A phenylalanine sits on a loop of the target, a cyanobacterial DUF4926 domain-containing protein, at a site that mixes greasy and charged side chains. Here a nanobody is altered against that site through swaps chosen by a script. Every structure and binding outcome below is a computer prediction, with nothing measured at the bench.

Target sequence: MSQIKEYDVVALTENVQAIHKETGQPILLQRGQVGTVVMVFDREAFLIDFSDSKGTTYAMETLPASKLMHLIYEPTEYAK

Starting nanobody: EVQLVESGGGVVQPGGSLRLSCAASGFSLRFATMYWYRQAAGIERELIASIYPNGDISYVDSVKGRFTISRDNSENTMYLQMNSLRAEDTGLYYCAAEYVVFGVDTPPEVRYYWGQGTLVTVSS

Predicted structure:
């Protein structure tokens, strides 16, 4: 399995308290919430963009790899 | 050791301007999410501006067009330029940081650090 990299799509593996980017109010991001990696810090932490269906960012959070699941759209070839 | 030191607060008349500084040490603010909060007497702290590691910036509506957040990576310092100040802008202004600490043989931790605040008073 390759490491999470810039522009990968990821999901939260646990609930995360965050701040709504436009209102400044606390919000709870839930396990399963989907975001996109927009910056990588030393392959162990990532800035994640959480956008709504219209492409508007509602939260942006720095999260460690342990709170993220890399989402895979295409099948991976089997290593034998 | 991590430190955030605010400065630049003071007393100003309505319509005036102030520039706040937040000097950071113990981490590079370039790679942290940096915030300005303010707190009026008897009210919970409110976020007013953010600057993200990728350069994105956000403001709450009450300060849009009047306040400008910026950073100087070479001085490891964040600024808040406050123009067209109003009485309701009076309060204690804090900078804050969200950054990652990488441990040996432990998962990375997201940590938050708060400055001590600098007082801004807008009065006629």
């Amino acid at each position: 399995m390759s490491q999470i990299k810039e522009y990968d799509v990821v999901a939260l593996t646990e609930n995360v308290q965050a701040i709504h980017k436009e209102t400044g109010q606390p919000i709870l991001l839930q396990r399963g919430q989907v975001g996109t990696v927009v910056m990588v810090f030393d392959r162990e932490a990532f800035l994640i963009d959480f956008s709504d269906s219209k492409g508007t960012t509602y939260a942006m959070e720095t999260l460690p790899a342990s709170k993220l699941m890399h989402l895979i759209y295409e099948p991976t070839e089997y290593a034998k | 050791e991590v430190q955030l030191v605010e400065s630049g607060g003071g007393v100003v008349q309505p319509g005036g301007s102030l520039r706040l500084s937040c000097a950071a040490s113990g981490f590079s603010l370039r790679f942290a999410t940096m915030y300005w909060y303010r707190q009026a007497a008897g009210i919970e702290r409110e976020l007013i501006a953010s600057i993200y590691p990728n350069g994105d910036i956000s403001y709450v509506d009450s300060v849009k067009g009047r306040f400008t957040i910026s950073r100087d990576n070479s001085e490891n310092t964040m600024y808040l330029q406050m123009n067209s100040l109003r009485a309701e802008d009076t309060g204690l202004y804090y900078c804050a940081a969200e950054y990652v600490v990488f441990g040996v043989d432990t998962p990375p931790e997201v940590r938050y650090y708060w400055g001590q605040g600098t007082l801004v008073t807008v009065s006629s």

Numbering runs sequentially along each chain, rather than by an antibody scheme, making that phenylalanine target F41. Swaps are always in the binder, and each step starts from the best design so far, called the template.

## Step 1

Tighter or looser binding after Y52F+P107I+V110T+Y112H? Looser, by prediction, so the template stays.

Without its hydroxyl, the CDR2 ring at 52 still rests on target K21 and M60. In CDR3, T110 gains a hydrogen bond to the target's T62 backbone, while H112 loses a faint touch with target E61. These contacts do not clearly explain the decline.

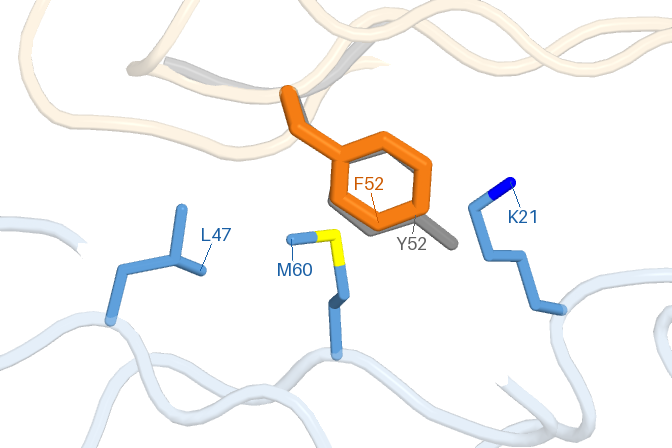
Y52F beside target K21, L47 and M60, with the old side chain gray, the new one orange and target residues blue. These views use one predicted model apiece and draw its polar contacts as dashes; the discussion ignores those that don't recur across predictions.

## Step 2

Does T33Y+Y52A+I57Y+F102H hurt or help? It hurts predicted binding badly and is dropped.

The variant cannot be placed reliably, leaving only the old contacts as clues. Alanine removes the ring lying against target K21 and M60, and histidine makes the ring beside target E44 and A45 more polar. Either could matter, as could the added tyrosines.

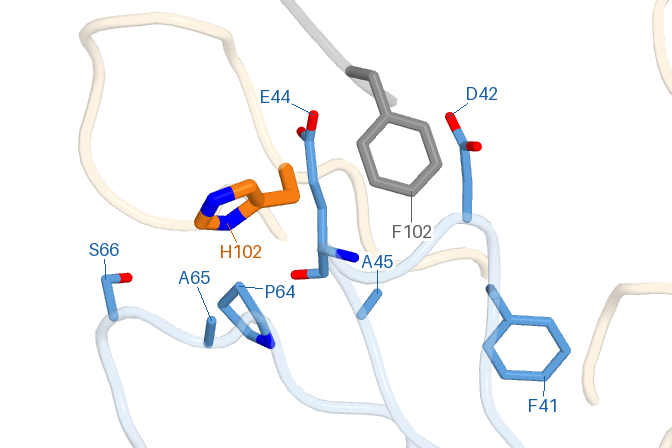
F102H, laid onto the template's pose, near target F41, E44, A45 and P64.

## Step 3

Does Y52E+P53I+S58A+F102N improve the fit? No, modelled binding worsens sharply, and the template stands.

No trustworthy complex emerges. Aromatic rings give way to polar groups, alanine cannot reproduce serine's side-chain hydrogen bonding to target K21, and CDR2 loses the proline nestled against target M39, F41 and L47. The blame cannot be divided.

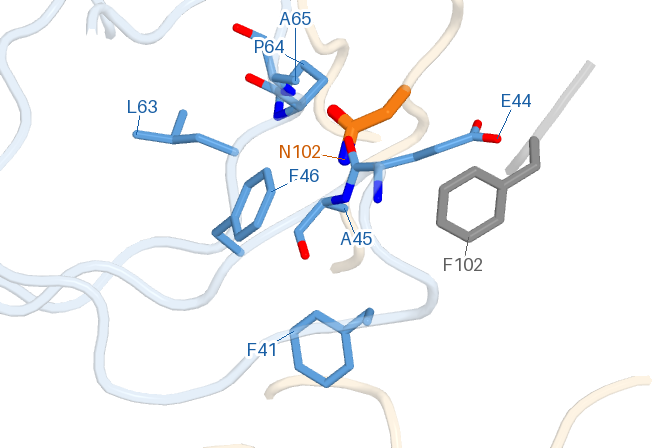
F102N, overlaid on the template's pose, with target F41, E44 and A45.

## Step 4

Would one expect P53F+F102H to bind less well than the template? Yes, far weaker binding is expected, and both swaps are discarded.

The binder's position is again uncertain. Phenylalanine is hydrophobic, like the target patch under binder P53, but may be too bulky there. Histidine at 102 could also contribute.

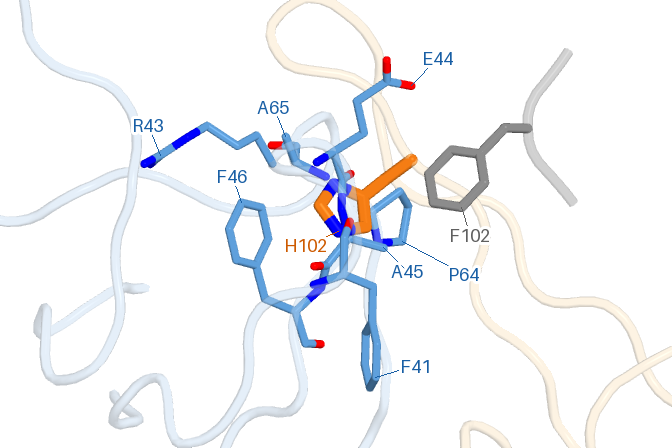
F102H, superimposed on the template's pose, beside target E44, A45 and P64.

## Step 5

Does L29F+E98K weaken or strengthen the grip? It strengthens the predicted grip, giving a new template.

In CDR3, E98 holds a negative charge close to target E61. Lysine turns that repulsion into a salt bridge. This is the likelier source of the gain, since CDR1 position 29 has no lasting target contact before or after.

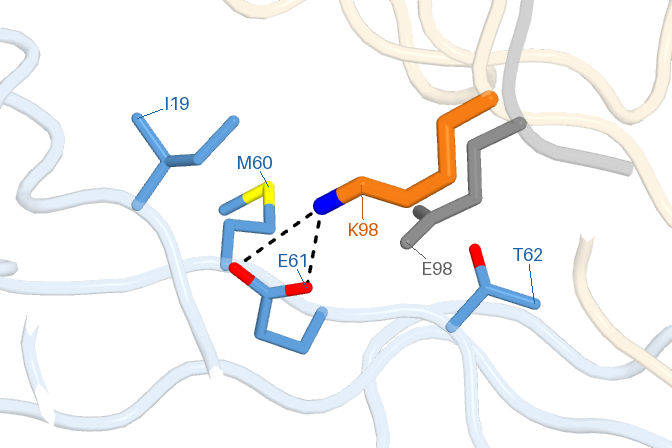
E98K with target I19, M60, E61 and T62.

## Step 6

What happens if R30N+Y52W+N54Y+F102N is introduced? Binding is predicted to weaken greatly, so nothing is kept.

There is no dependable structure to inspect. Larger rings at 52 and 54 may crowd CDR2 against target K21, M60 and L47, while asparagine removes the CDR3 ring now leaning on target D42 and E44.

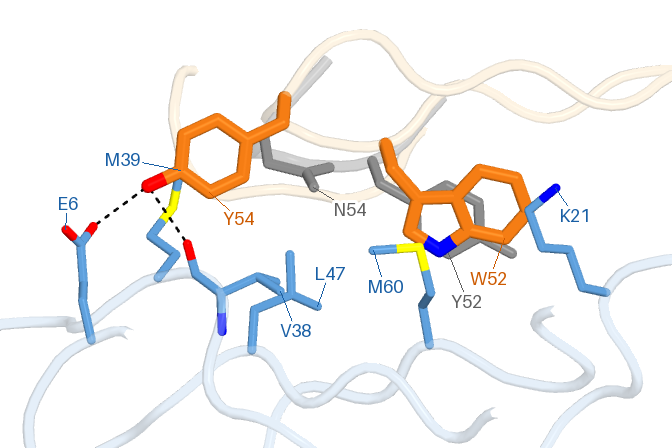
Y52W+N54Y near target K21, M39, L47 and M60.

## Step 7

Is binding tighter or looser with Y52D+D56G+F102S+P108D? Much looser, as computed, leaving the template unchanged.

The binder finds no convincing placement. Its P108 normally lies against target E44 and P64, so aspartate there plausibly meets charge repulsion. The other swaps all shrink side chains that touch the target.

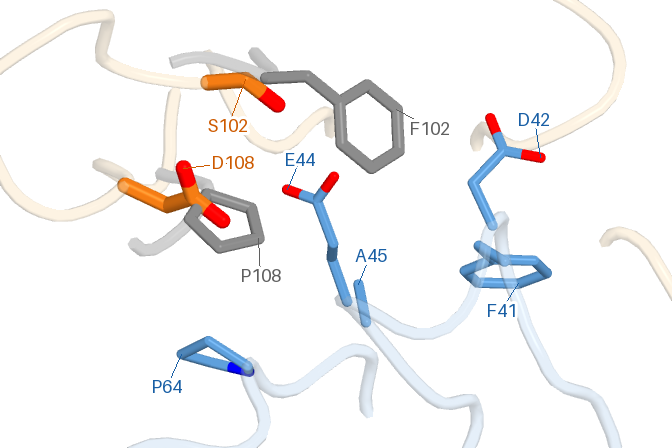
P108D+F102S, laid onto the template's pose, with target D42, E44 and P64.

## Step 8

Is F31V+P53S a help or a hindrance? A major hindrance to predicted binding, so it is rejected.

Both smaller residues still reach target F41, but V31 stops packing against target D42, and S53 leaves target M39 and L47. Lost packing, including some in CDR3, seems to outweigh a new backbone hydrogen bond to target T62 and a salt bridge from binder R30 to target D42.

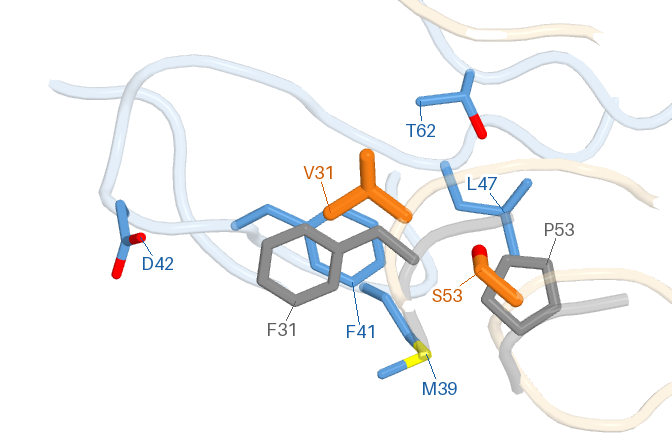
P53S+F31V among target M39, F41, D42, L47 and T62.

## Step 9

Does P53V+D56S make the surfaces more complementary? No, computed binding falls steeply, and the template remains.

Valine keeps target M39 and F41 but loses target L47. Serine trades packing against target M60 for a hydrogen bond to target K21. Proline's shape and rigidity may matter beyond its greasiness, though the second swap clouds that inference.

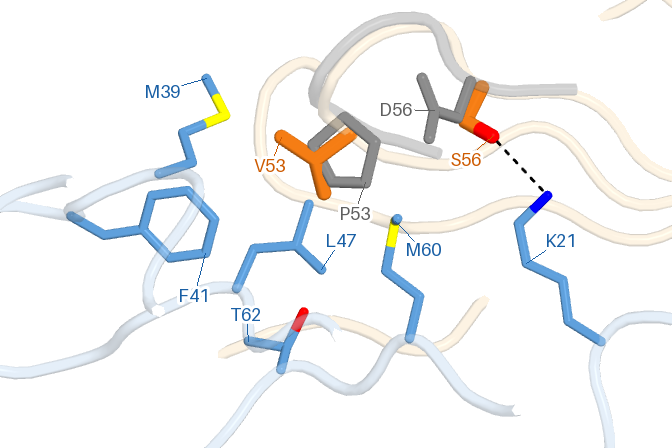
P53V+D56S with target K21, M39, F41, L47 and M60.

## Step 10

Should F31Y+V110I be expected to bind less well? No, better binding is expected, and this becomes the template.

Tyrosine preserves the CDR1 ring's contact with target F41 and D42 and adds a hydrogen bond to that aspartate, a natural partner for a hydroxyl. Isoleucine meets target T62 just as valine does. The new bond is a plausible cause, but is not isolated.

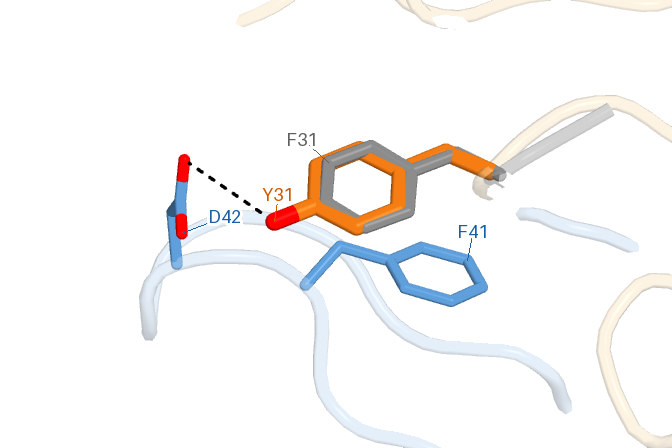
F31Y beside target F41 and D42.

## Step 11

Is the grip weakened or strengthened by I57T+P108V? Neither: the predicted grip is essentially unchanged, and the template is retained.

Valine covers target E44 and P64 much as proline does, suggesting that another compact nonpolar residue fits here. Binder T57 gains a backbone hydrogen bond to target K21 without evident net benefit.

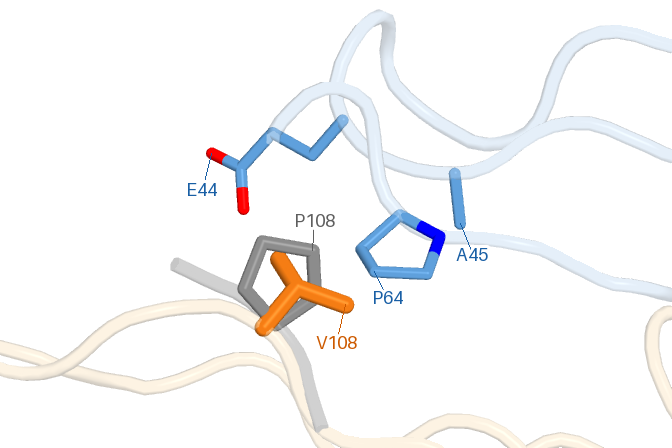
P108V near target E44, A45 and P64.

## Step 12

Suppose the binder takes N54F+P108L: what follows? Modelled binding drops a long way, and the pair is set aside.

With no reliable arrangement predicted, crowding is only a guess. Both swaps enlarge residues already in contact, N54 with target M39 and L47, and P108 with target E44 and P64.

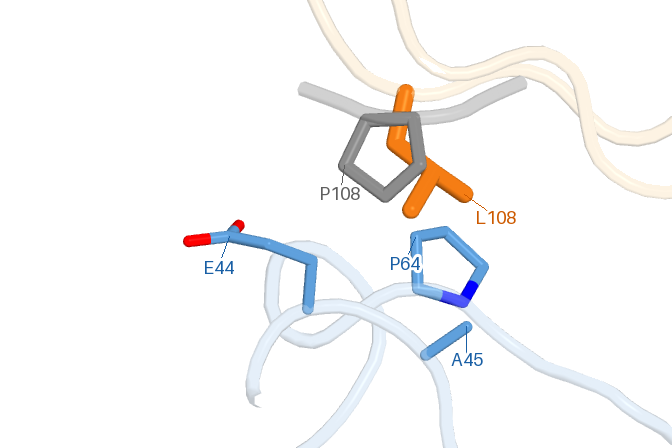
P108L alongside target E44, A45 and P64.

## Step 13

Tighter or looser after S28T+I57T+Y99T+V100P? Tighter, the prediction says, and all four swaps enter the template.

Proline settles against target T62, which valine only grazes, while the threonines make little or no contact. Binder Y31 gains packing with target A45 and a backbone hydrogen bond to target T62, and binder R30 forms a salt bridge with target D42, although some packing elsewhere is lost. A stiffer CDR3 may help seat the binder, but no single swap can claim the gain.

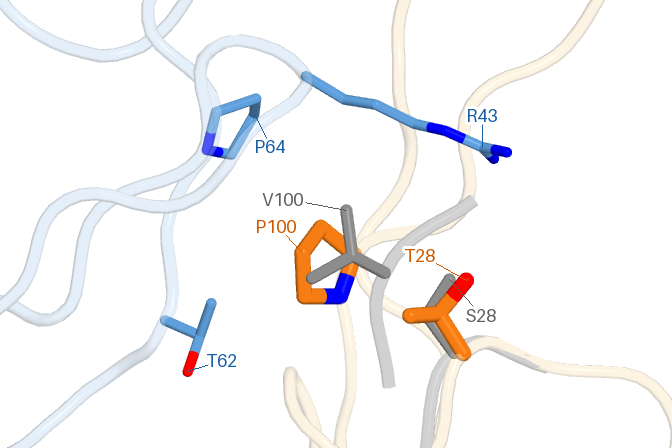
V100P+S28T, with the old binder laid onto the new pose, near target R43, T62 and P64.

## Step 14

Does Y31N+T33A help or hurt? It hurts computed binding and is not adopted.

Asparagine retains only target F41, giving up tyrosine's packing with target R43 and A45 and its hydrogen bonds to target D42 and T62. Binder R30's salt bridge goes too. Since binder T33 merely brushes target M60, losing the ring probably matters more.

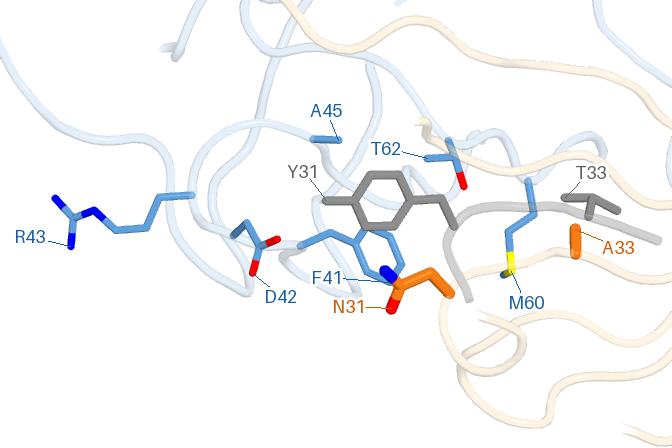
Y31N+T33A among target F41, D42, R43, A45, M60 and T62.

## Step 15

Does K98E+E109T improve the match with the target? No, predicted binding worsens, so the template holds.

Glutamate forfeits lysine's salt bridge to target E61 and its hydrogen bond to the target's Q17 backbone. Like charges meet again, and the binder shifts. Position 109 makes no consistent contact, so this reversal supports the charge explanation from step 5.

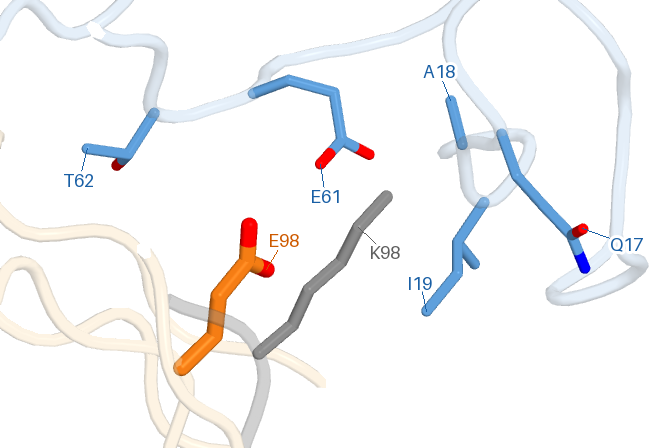
K98E near target Q17, I19 and E61.

## Step 16

Would one anticipate weaker binding from T33R+D56F+I110P+Y112G? Yes, far weaker binding is predicted, and none of it carries forward.

No credible complex is available to explain why. Arginine and phenylalanine add bulk near target M60, proline replaces the isoleucine touching target K67, and glycine may loosen CDR3.

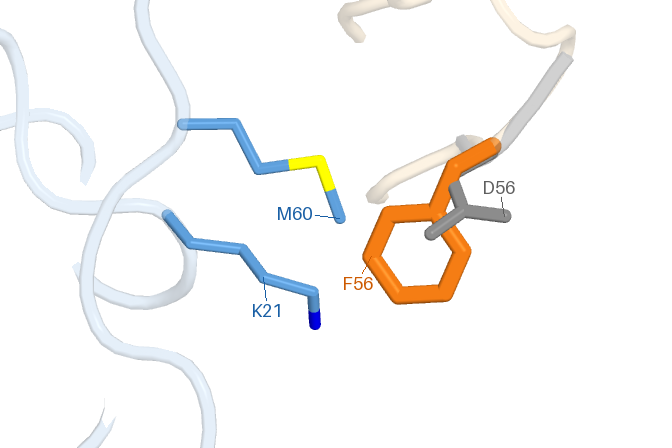
D56F beside target K21 and M60.

## The resulting design

The best design is the template from step 13, predicted to bind far better than the start, with a confidently modelled interface. It carries S28T+L29F+F31Y+I57T+E98K+Y99T+V100P+V110I.

Final sequence: EVQLVESGGGVVQPGGSLRLSCAASGFTFRYATMYWYRQAAGIERELIASIYPNGDTSYVDSVKGRFTISRDNSENTMYLQMNSLRAEDTGLYYCAAKTPVFGVDTPPEIRYYWGQGTLVTVSS

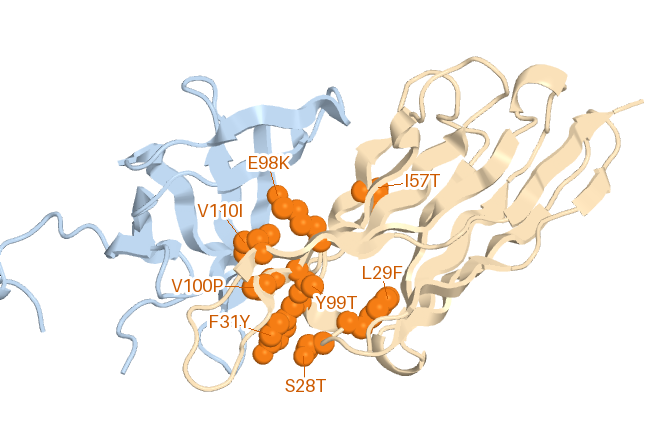
The whole final complex, with the target pale blue, the binder pale orange and side chains that differ from the start as orange spheres.

## What does this target want?

The predictions most clearly favor a positive side chain at binder position 98, facing target E61, and tyrosine at 31, combining a ring for target F41 with a hydrogen bond to target D42. Binder R30 pairs with that same acid.

In CDR2, they favor Y52 against target K21 and M60, compact P53 and N54 on the hydrophobic patch, and S58 hydrogen bonding to target K21. In CDR3, they favor P100 against target T62, aromatic F102 by target A45 and P64, and a small nonpolar residue at 108.

They disfavor acids near target E61 or E44, polar replacements for the contacting rings, and extra bulk in CDR2. Because every step combines swaps, each preference remains an inference.